User: The target is the UPF0735 ACT domain-containing protein LSEI_1046.

Target sequence: MKQFYIVDSSMLPEVVGKVIAARALLQNGEVKQVSEAVKQVGISRGTYYKYKDYVFLRDPEMASRKAVISLMLHHDRGILSEVLTTMSQVQASIVTINQNIPIHNWASVVMSFDISALQGTLDDLVTKLGDIRGVSDVHLVSVE

Starting binder: SVTFRYAPMSKKERKKQKKQEKKLKKKAKKDENARYAYDFMLTLKEHFGGSDKQKFNFEEFLQ

Predicted complex (target, then binder):
Amino acid sequence: MKQFYIVDSSMLPEVVGKVIAARALLQNGEVKQVSEAVKQVGISRGTYYKYKDYVFLRDPEMASRKAVISLMLHHDRGILSEVLTTMSQVQASIVTINQNIPIHNWASVVMSFDISALQGTLDDLVTKLGDIRGVSDVHLVSVE
Amino acid sequence: SVTFRYAPMSKKERKKQKKQEKKLKKKAKKDENARYAYDFMLTLKEHFGGSDKQKFNFEEFLQ
Repeated sequence: MKQFYIVDSSMLPEVVGKVIAARALLQNGEVKQVSEAVKQVGISRGTYYKYKDYVFLRDPEMASRKAVISLMLHHDRGILSEVLTTMSQVQASIVTINQNIPIHNWASVVMSFDISALQGTLDDLVTKLGDIRGVSDVHLVSVE
Repeated sequence: SVTFRYAPMSKKERKKQKKQEKKLKKKAKKDENARYAYDFMLTLKEHFGGSDKQKFNFEEFLQ
């Protein structure tokens, strides 16, 4: 397993910043090929491949882990409140909630949330949500 | 669909959202789907409210 340190960029060789800049050009779609990226930042392809898996820019957004859960709610205000309370109890920080108009008294809901501080497992959370009266069809849609 | 976002809002965005909330409240007296959306909004405000730093934002409301 690789071991990584967090180091201020001023203490690092200039090549580290150039490799990171080249990766950013590729990731942002500003260039489509490594040859273009490395030419633009002034390093060789060999240098890029030597370093690309060993040097990274720490991005607070990329350090955050997110999950998406879908579920069905009976259209009773107390049920949504209980879902939100359950999420808070396990420190799942809700980012978005999308809820459709109810069909036959049930509404589909999709939630995205930050799991960086999650207490317990996502499976535990799914089970807890499914145990709430008036909640059904709880599915973990994705984890990033 | 109704999308709730947890983010700071500008003065302009908050003013626009308050107007939308008042319109929704009035509509909720006459329309069952509007009442559901209004109750959804109130539930989210109660859960996430109580902090001056935390404001929520609706992106889309009743289609």

All structures and binding outcomes here are computed predictions, not assay results.

Is H47Q bad news for predicted binding?

Reply: Yes, it's bad news. His47, in the binder's second helix, rests against the target's Leu84 and hydrogen-bonds to Ser88. The mutant has no reliable modelled placement, so its contacts are unknown. Glutamine can hydrogen-bond too, but may fit this target helix less well than a flat ring.

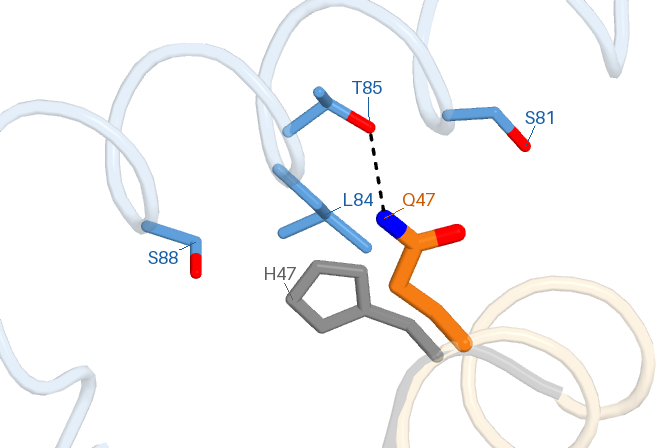
H47Q near target Leu84 and Ser88, with the old side chain gray, the new one orange and target residues blue. Only one of the repeated predictions is pictured each time, with dashes for its possible hydrogen bonds; the description keeps to bonds found in a majority of the models.

User: Is predicted binding lower or higher after E32D with F48W?

Reply: Lower, and the mutant's placement is uncertain. In the same binder helix, Glu32 only grazes the target's His75, while Phe48 meets Ile94. Tryptophan may be too bulky there, but neither substitution is isolated.

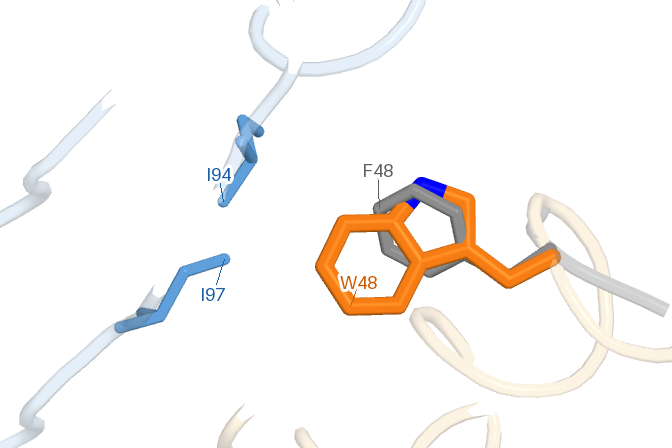
F48W near target Ile94 and Ile97.

User: Suppose someone swaps in F40E. Is that a predicted upgrade?

Reply: No, a downgrade. The binder's Phe40 lies against the target's Leu80, Ile97 and Gln99, spanning helix and strand. No dependable pose emerges with glutamate, whose charge probably suits this largely greasy patch poorly.

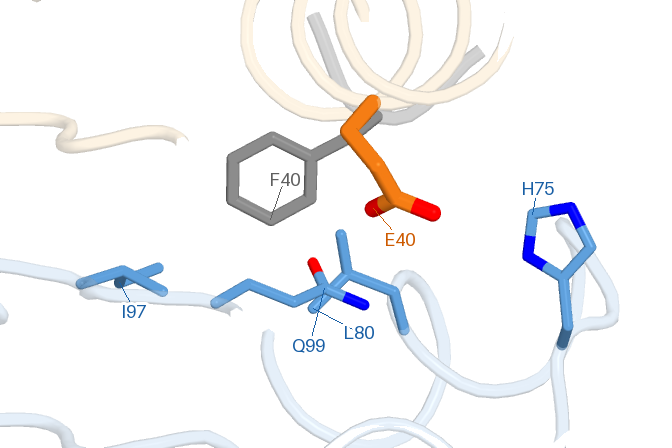
F40E near target Leu80, Ile97 and Gln99.

User: Is modelled binding gained or reduced with F4T?

Reply: Neither; it's about unchanged. Position 4, in the binder's first strand, keeps its backbone hydrogen bond to the target's Ile97, and threonine also leans on that residue. Binder Tyr36 gains target Ile101, while binder Phe48 loses Ile94. The backbone pairing seems to matter more than the ring.

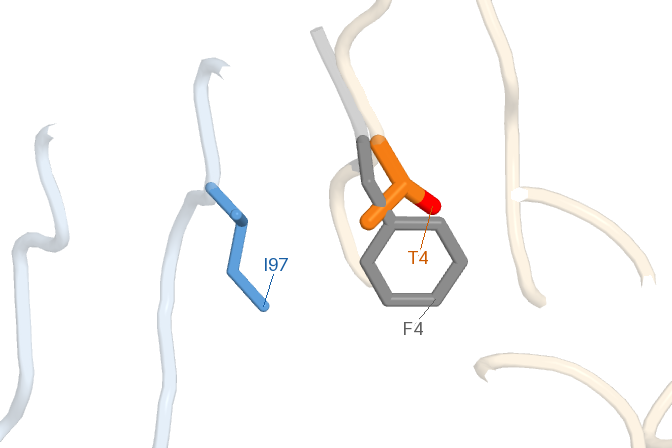
F4T beside target Ile97.

User: What happens to predicted affinity when Y36F is introduced?

Reply: It holds steady. Tyr36, in the binder's second helix, contacts the target's His75, Gln99 and Pro102 and hydrogen-bonds to Gln99. Phenylalanine loses that bond but keeps those neighbors and adds Trp106 and Ala107, so the hydroxyl looks dispensable.

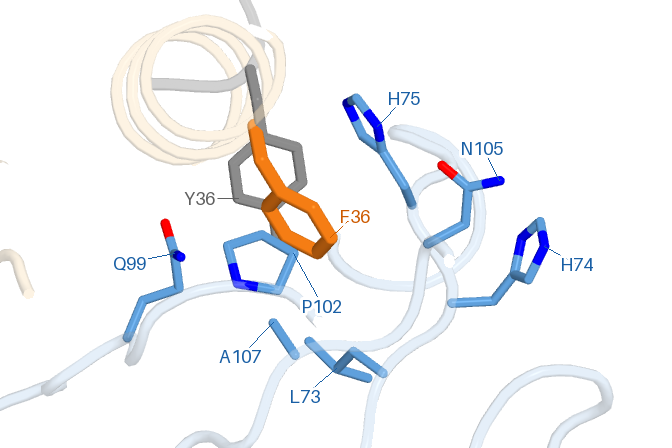
Y36F among target His75, Gln99, Pro102 and Ala107.

User: Is F4W with L44R bad news for modelled binding?

Reply: No, neither good nor bad. The binder's Trp4 keeps the backbone bond and spreads along the target's strand from Ile94 to Ile97. In the binder's helix, Leu44 touches target Leu84, whereas Arg44 reaches Leu80 and Ile97 and hydrogen-bonds to Gln99. Binder Phe40 and Thr43 both lose Leu80, so gains and losses may cancel.

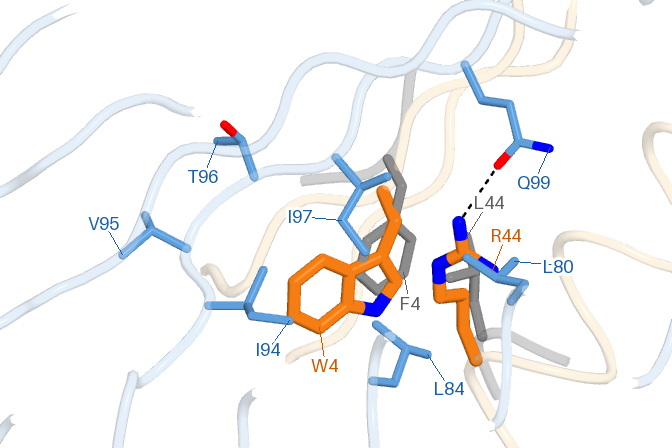
F4W and L44R near target Leu80, Leu84, Ile97 and Gln99, with the old binder laid onto the new pose.

User: Is computed binding lower or higher after L42D?

Reply: Neither; essentially the same. The binder's helical Leu42 has no lasting target contact, and aspartate forms a salt bridge with the target's loop residue Arg77. Competition from water may explain why that brings so little.

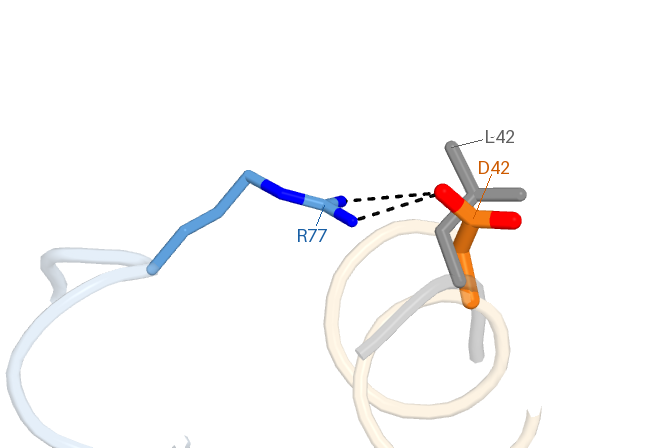
L42D beside target Arg77.

User: Suppose N33E and F40K go in together. Is that an expected upgrade?

Reply: No, a downgrade, with no trustworthy pose. In the binder's helix, Asn33 touches the target's Ile101, and Phe40 covers Leu80, Ile97 and Gln99. Both substitutions introduce charge near hydrophobic residues, so either could be responsible.

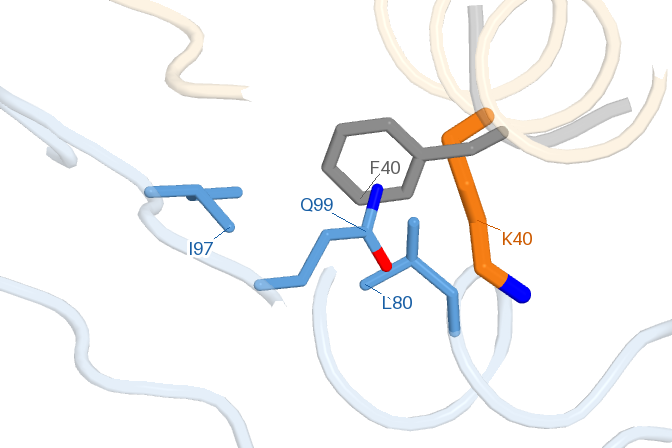
F40K near target Leu80, Ile97 and Gln99.

User: Is predicted binding gained or reduced with D39Y and F40L?

Reply: Reduced, and again the placement is uncertain. The binder's Asp39 only brushes the target's Arg77. Leucine keeps position 40 hydrophobic but may not fill the ring's space, though this pair can't establish that.

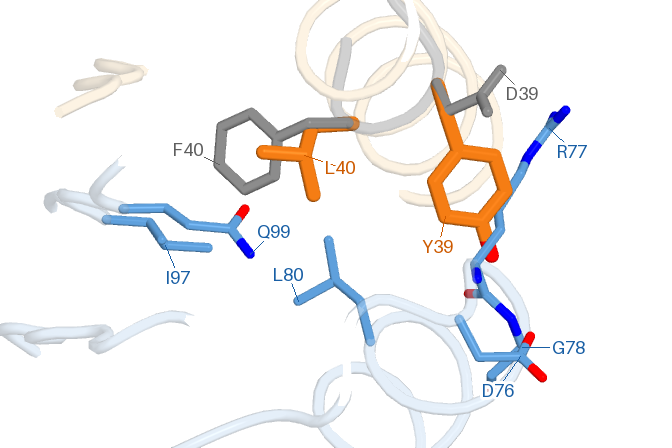
F40L and D39Y near target Arg77, Leu80, Ile97 and Gln99, with the mutant laid onto the earlier design's pose.

User: What happens to computed affinity with R5N?

Reply: It rises sharply, and this mutant replaces the starting design as the running best. Position 5, in the binder's strand, touches the target's Thr96 before and after. The gains lie elsewhere: binder Ser1 hydrogen-bonds to target Asn98, binder Val2 nestles against Gln99, and binder Tyr36 bonds to the backbone of Asn100. A shorter, uncharged side chain may let the strands settle together, though the local contact doesn't explain the gain.

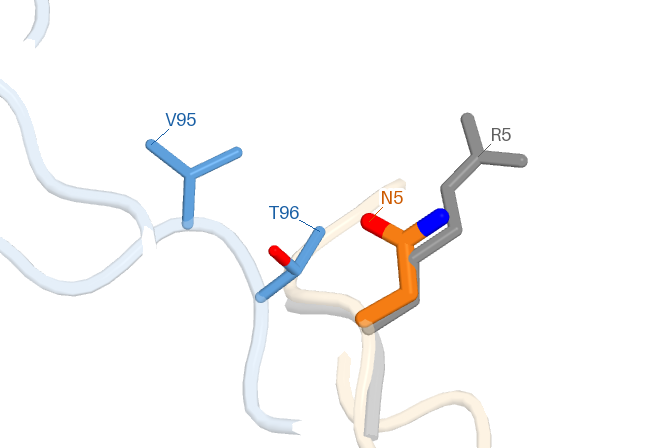
R5N beside target Val95 and Thr96.

User: On that running best, is Y36M with L44I bad news for predicted binding?

Reply: No, it's good news, and both substitutions join R5N in the running best. The binder's Met36 gives up tyrosine's hydrogen bonds to the target's Gln99 and Asn100 but still lies against His75, Gln99, Ile101 and Pro102. Binder Ile44 keeps Ile97 and loses Leu84. Binder His47 gains contact with Thr85 and a hydrogen bond to Leu84's backbone. The helix may seat better with these nonpolar side chains, but neither can take the credit alone.

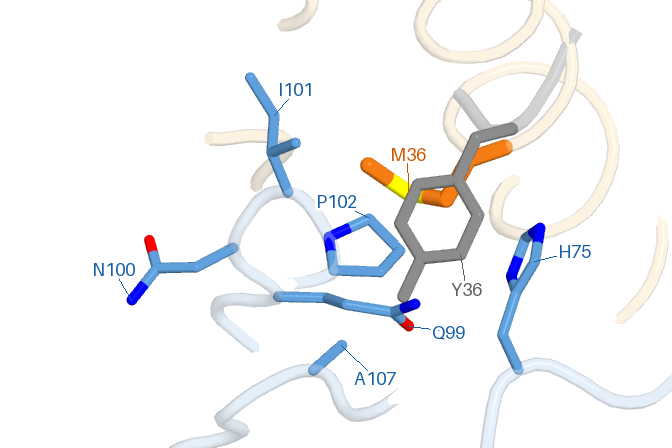
Y36M among target His75, Gln99, Ile101 and Pro102.

User: Is modelled binding lower or higher after D39Y alone?

Reply: Neither; essentially the same. In the running best, the binder's Asp39 forms a salt bridge with the target's Arg77, and tyrosine rests against that arginine instead. Charge pairing looks optional here, which also casts suspicion on F40L in the earlier pair.

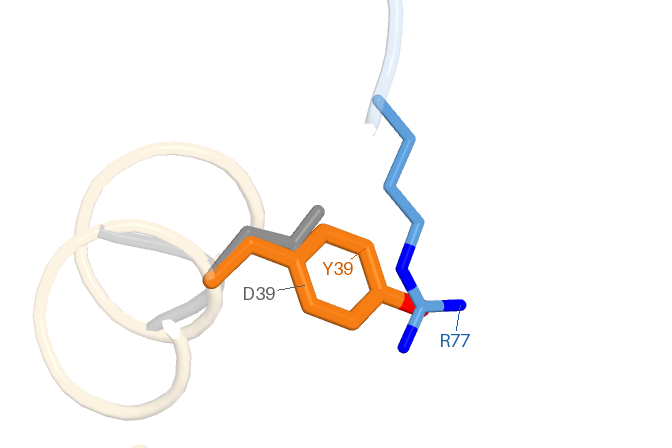
D39Y beside target Arg77.

User: Suppose someone swaps in F48Y. Is that a predicted upgrade?

Reply: No, more of a wash. The binder's Phe48 sits against the target's Ile94, whereas tyrosine only skims Leu84, Ser88 and Ile94. Binder Ile44 loses Ile97, and binder His47 loses its bond to Leu84's backbone. These contacts apparently have some slack.

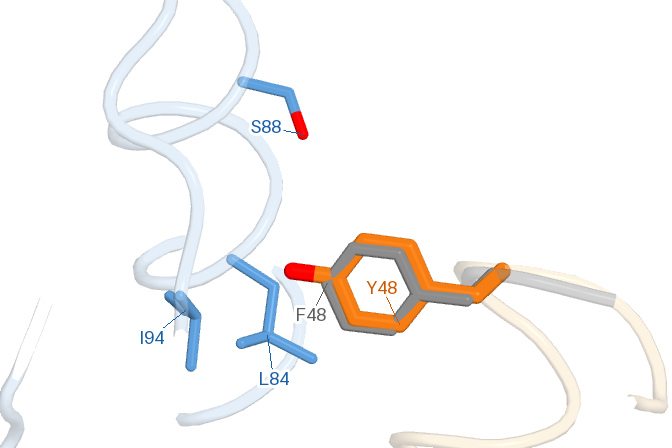
F48Y near target Leu84, Ser88 and Ile94.

User: Is computed binding gained or reduced with R35Y and F40N?

Reply: Greatly reduced. In the binder's helix, Tyr35 removes a positive charge near the target's Arg77 and hardly contacts it. Binder Asn40 keeps Leu80 and hydrogen-bonds to Gln99 but loses Ile97. The binder's strand also sheds contacts with Ile94, Thr96 and Gln99. Losing the Phe40 ring is the likelier cause, though it isn't isolated.

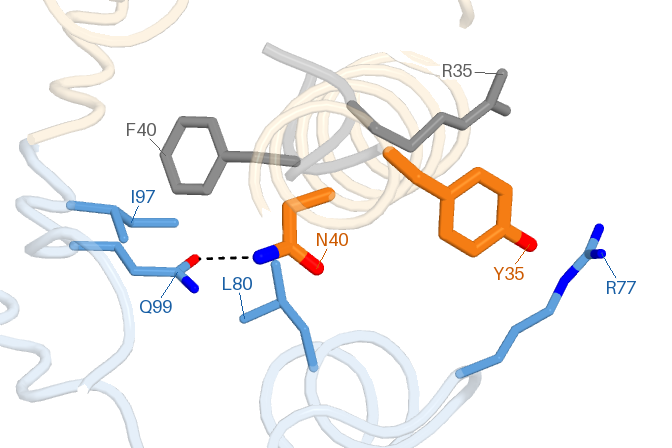
F40N and R35Y near target Arg77, Leu80, Ile97 and Gln99.

User: What happens to predicted affinity with S1Q and F40Q?

Reply: It falls steeply. At the binder's tip, Ser1 hydrogen-bonds to the target's Asn98 and touches Asn100; glutamine reverses those roles. Binder Gln40 retains only Gln99, leaving Leu80 and Ile97, and binder Val2 and Met36 both lose Gln99. Poor hydrophobic coverage at position 40 is plausible, but S1Q may contribute.

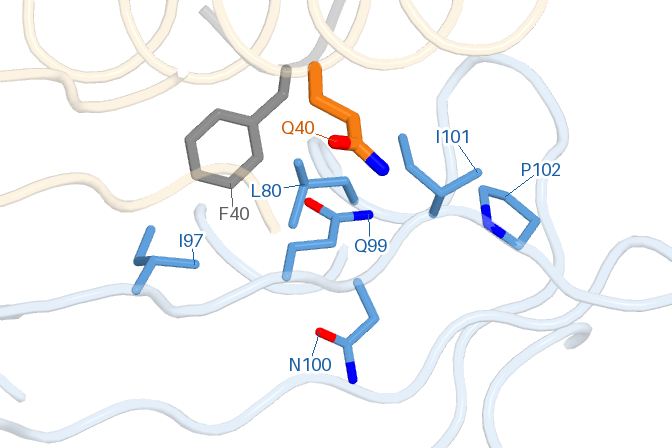
F40Q near target Leu80, Ile97 and Gln99.

User: Is S1W with N33H bad news for expected binding?

Reply: Yes, it's bad news. The binder's Trp1 lies along the target's Asn98, Gln99 and Asn100 but lacks serine's hydrogen bond to Asn98. Binder His33 touches Ile101, as asparagine does. The lost bond may matter, but the substitutions can't be separated.

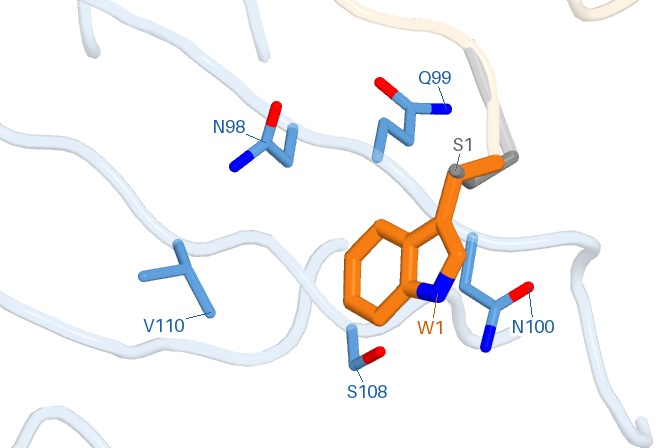
S1W beside target Asn98, Gln99 and Asn100.

User: Is predicted binding lower or higher after F40W?

Reply: Much lower. Tryptophan keeps phenylalanine's contacts with the target's Leu80, Ile97 and Gln99, even adding a hydrogen bond to Gln99. Yet binder Ser1 loses its bond to Asn98, binder Phe4 loses Ile94, and binder Asn33 loses Ile101. The larger ring probably pushes the rest of the interface out of position.

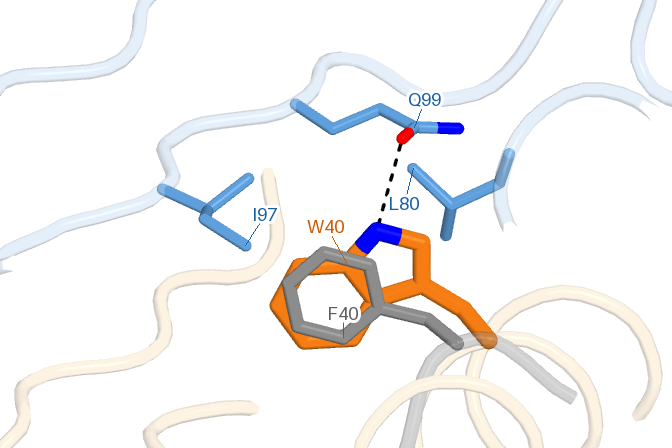
F40W against target Leu80, Ile97 and Gln99.

User: Suppose S1D and F40L are swapped in. Is that a modelled upgrade?

Reply: No, a large downgrade. The binder's Asp1 touches the target's Asn98 and Asn100 without serine's hydrogen bond. Binder Leu40 keeps Leu80 and Gln99 but misses Ile97, while binder Phe4 loses Ile94 and binder Met36 loses Gln99 and Ile101. Leucine may be too small, although S1D could share the blame.

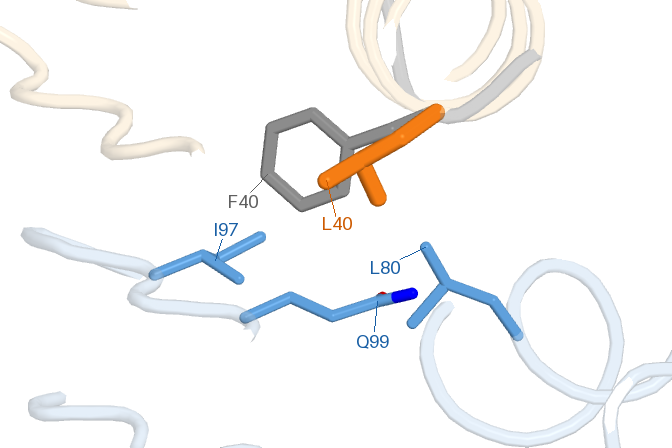
F40L near target Leu80, Ile97 and Gln99.

User: Which design comes out best, and what does this target want?

Reply: The best carries R5N, Y36M and L44I. It is predicted to bind far better than the start, with a confidently modelled interface.

Final binder: SVTFNYAPMSKKERKKQKKQEKKLKKKAKKDENARMAYDFMLTIKEHFGGSDKQKFNFEEFLQ

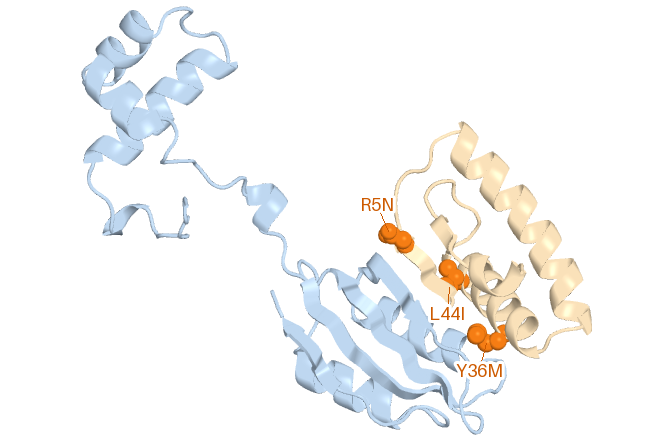
The whole final complex, with the target pale blue, the binder pale orange and side chains that differ from the start as orange spheres.

The predictions favor a binder strand whose positions 2, 4 and 6 pair through their backbone with the target's Gln99, Ile97 and Val95. Position 4 tolerates varied side chains, while position 5 does much better with asparagine than arginine.

On the binder's helix, they favor phenylalanine at 40, over the target's Leu80, Ile97 and Gln99. Every mutant with a charged, polar, smaller or larger residue there fares worse, though only glutamate and tryptophan are tried alone. Histidine is preferred to glutamine at 47, beside target Leu84 and Ser88. Nonpolar Met36 and Ile44 help as a pair, and phenylalanine or tyrosine serves at 48.

Keeping the binder's Ser1, bonded to target Asn98, is the cautious choice, although its replacements all come with other changes. Salt bridges to the target's Arg77 bring no clear predicted benefit. Above all, the predictions argue against disturbing the fit of the binder's Phe40, even to gain a hydrogen bond.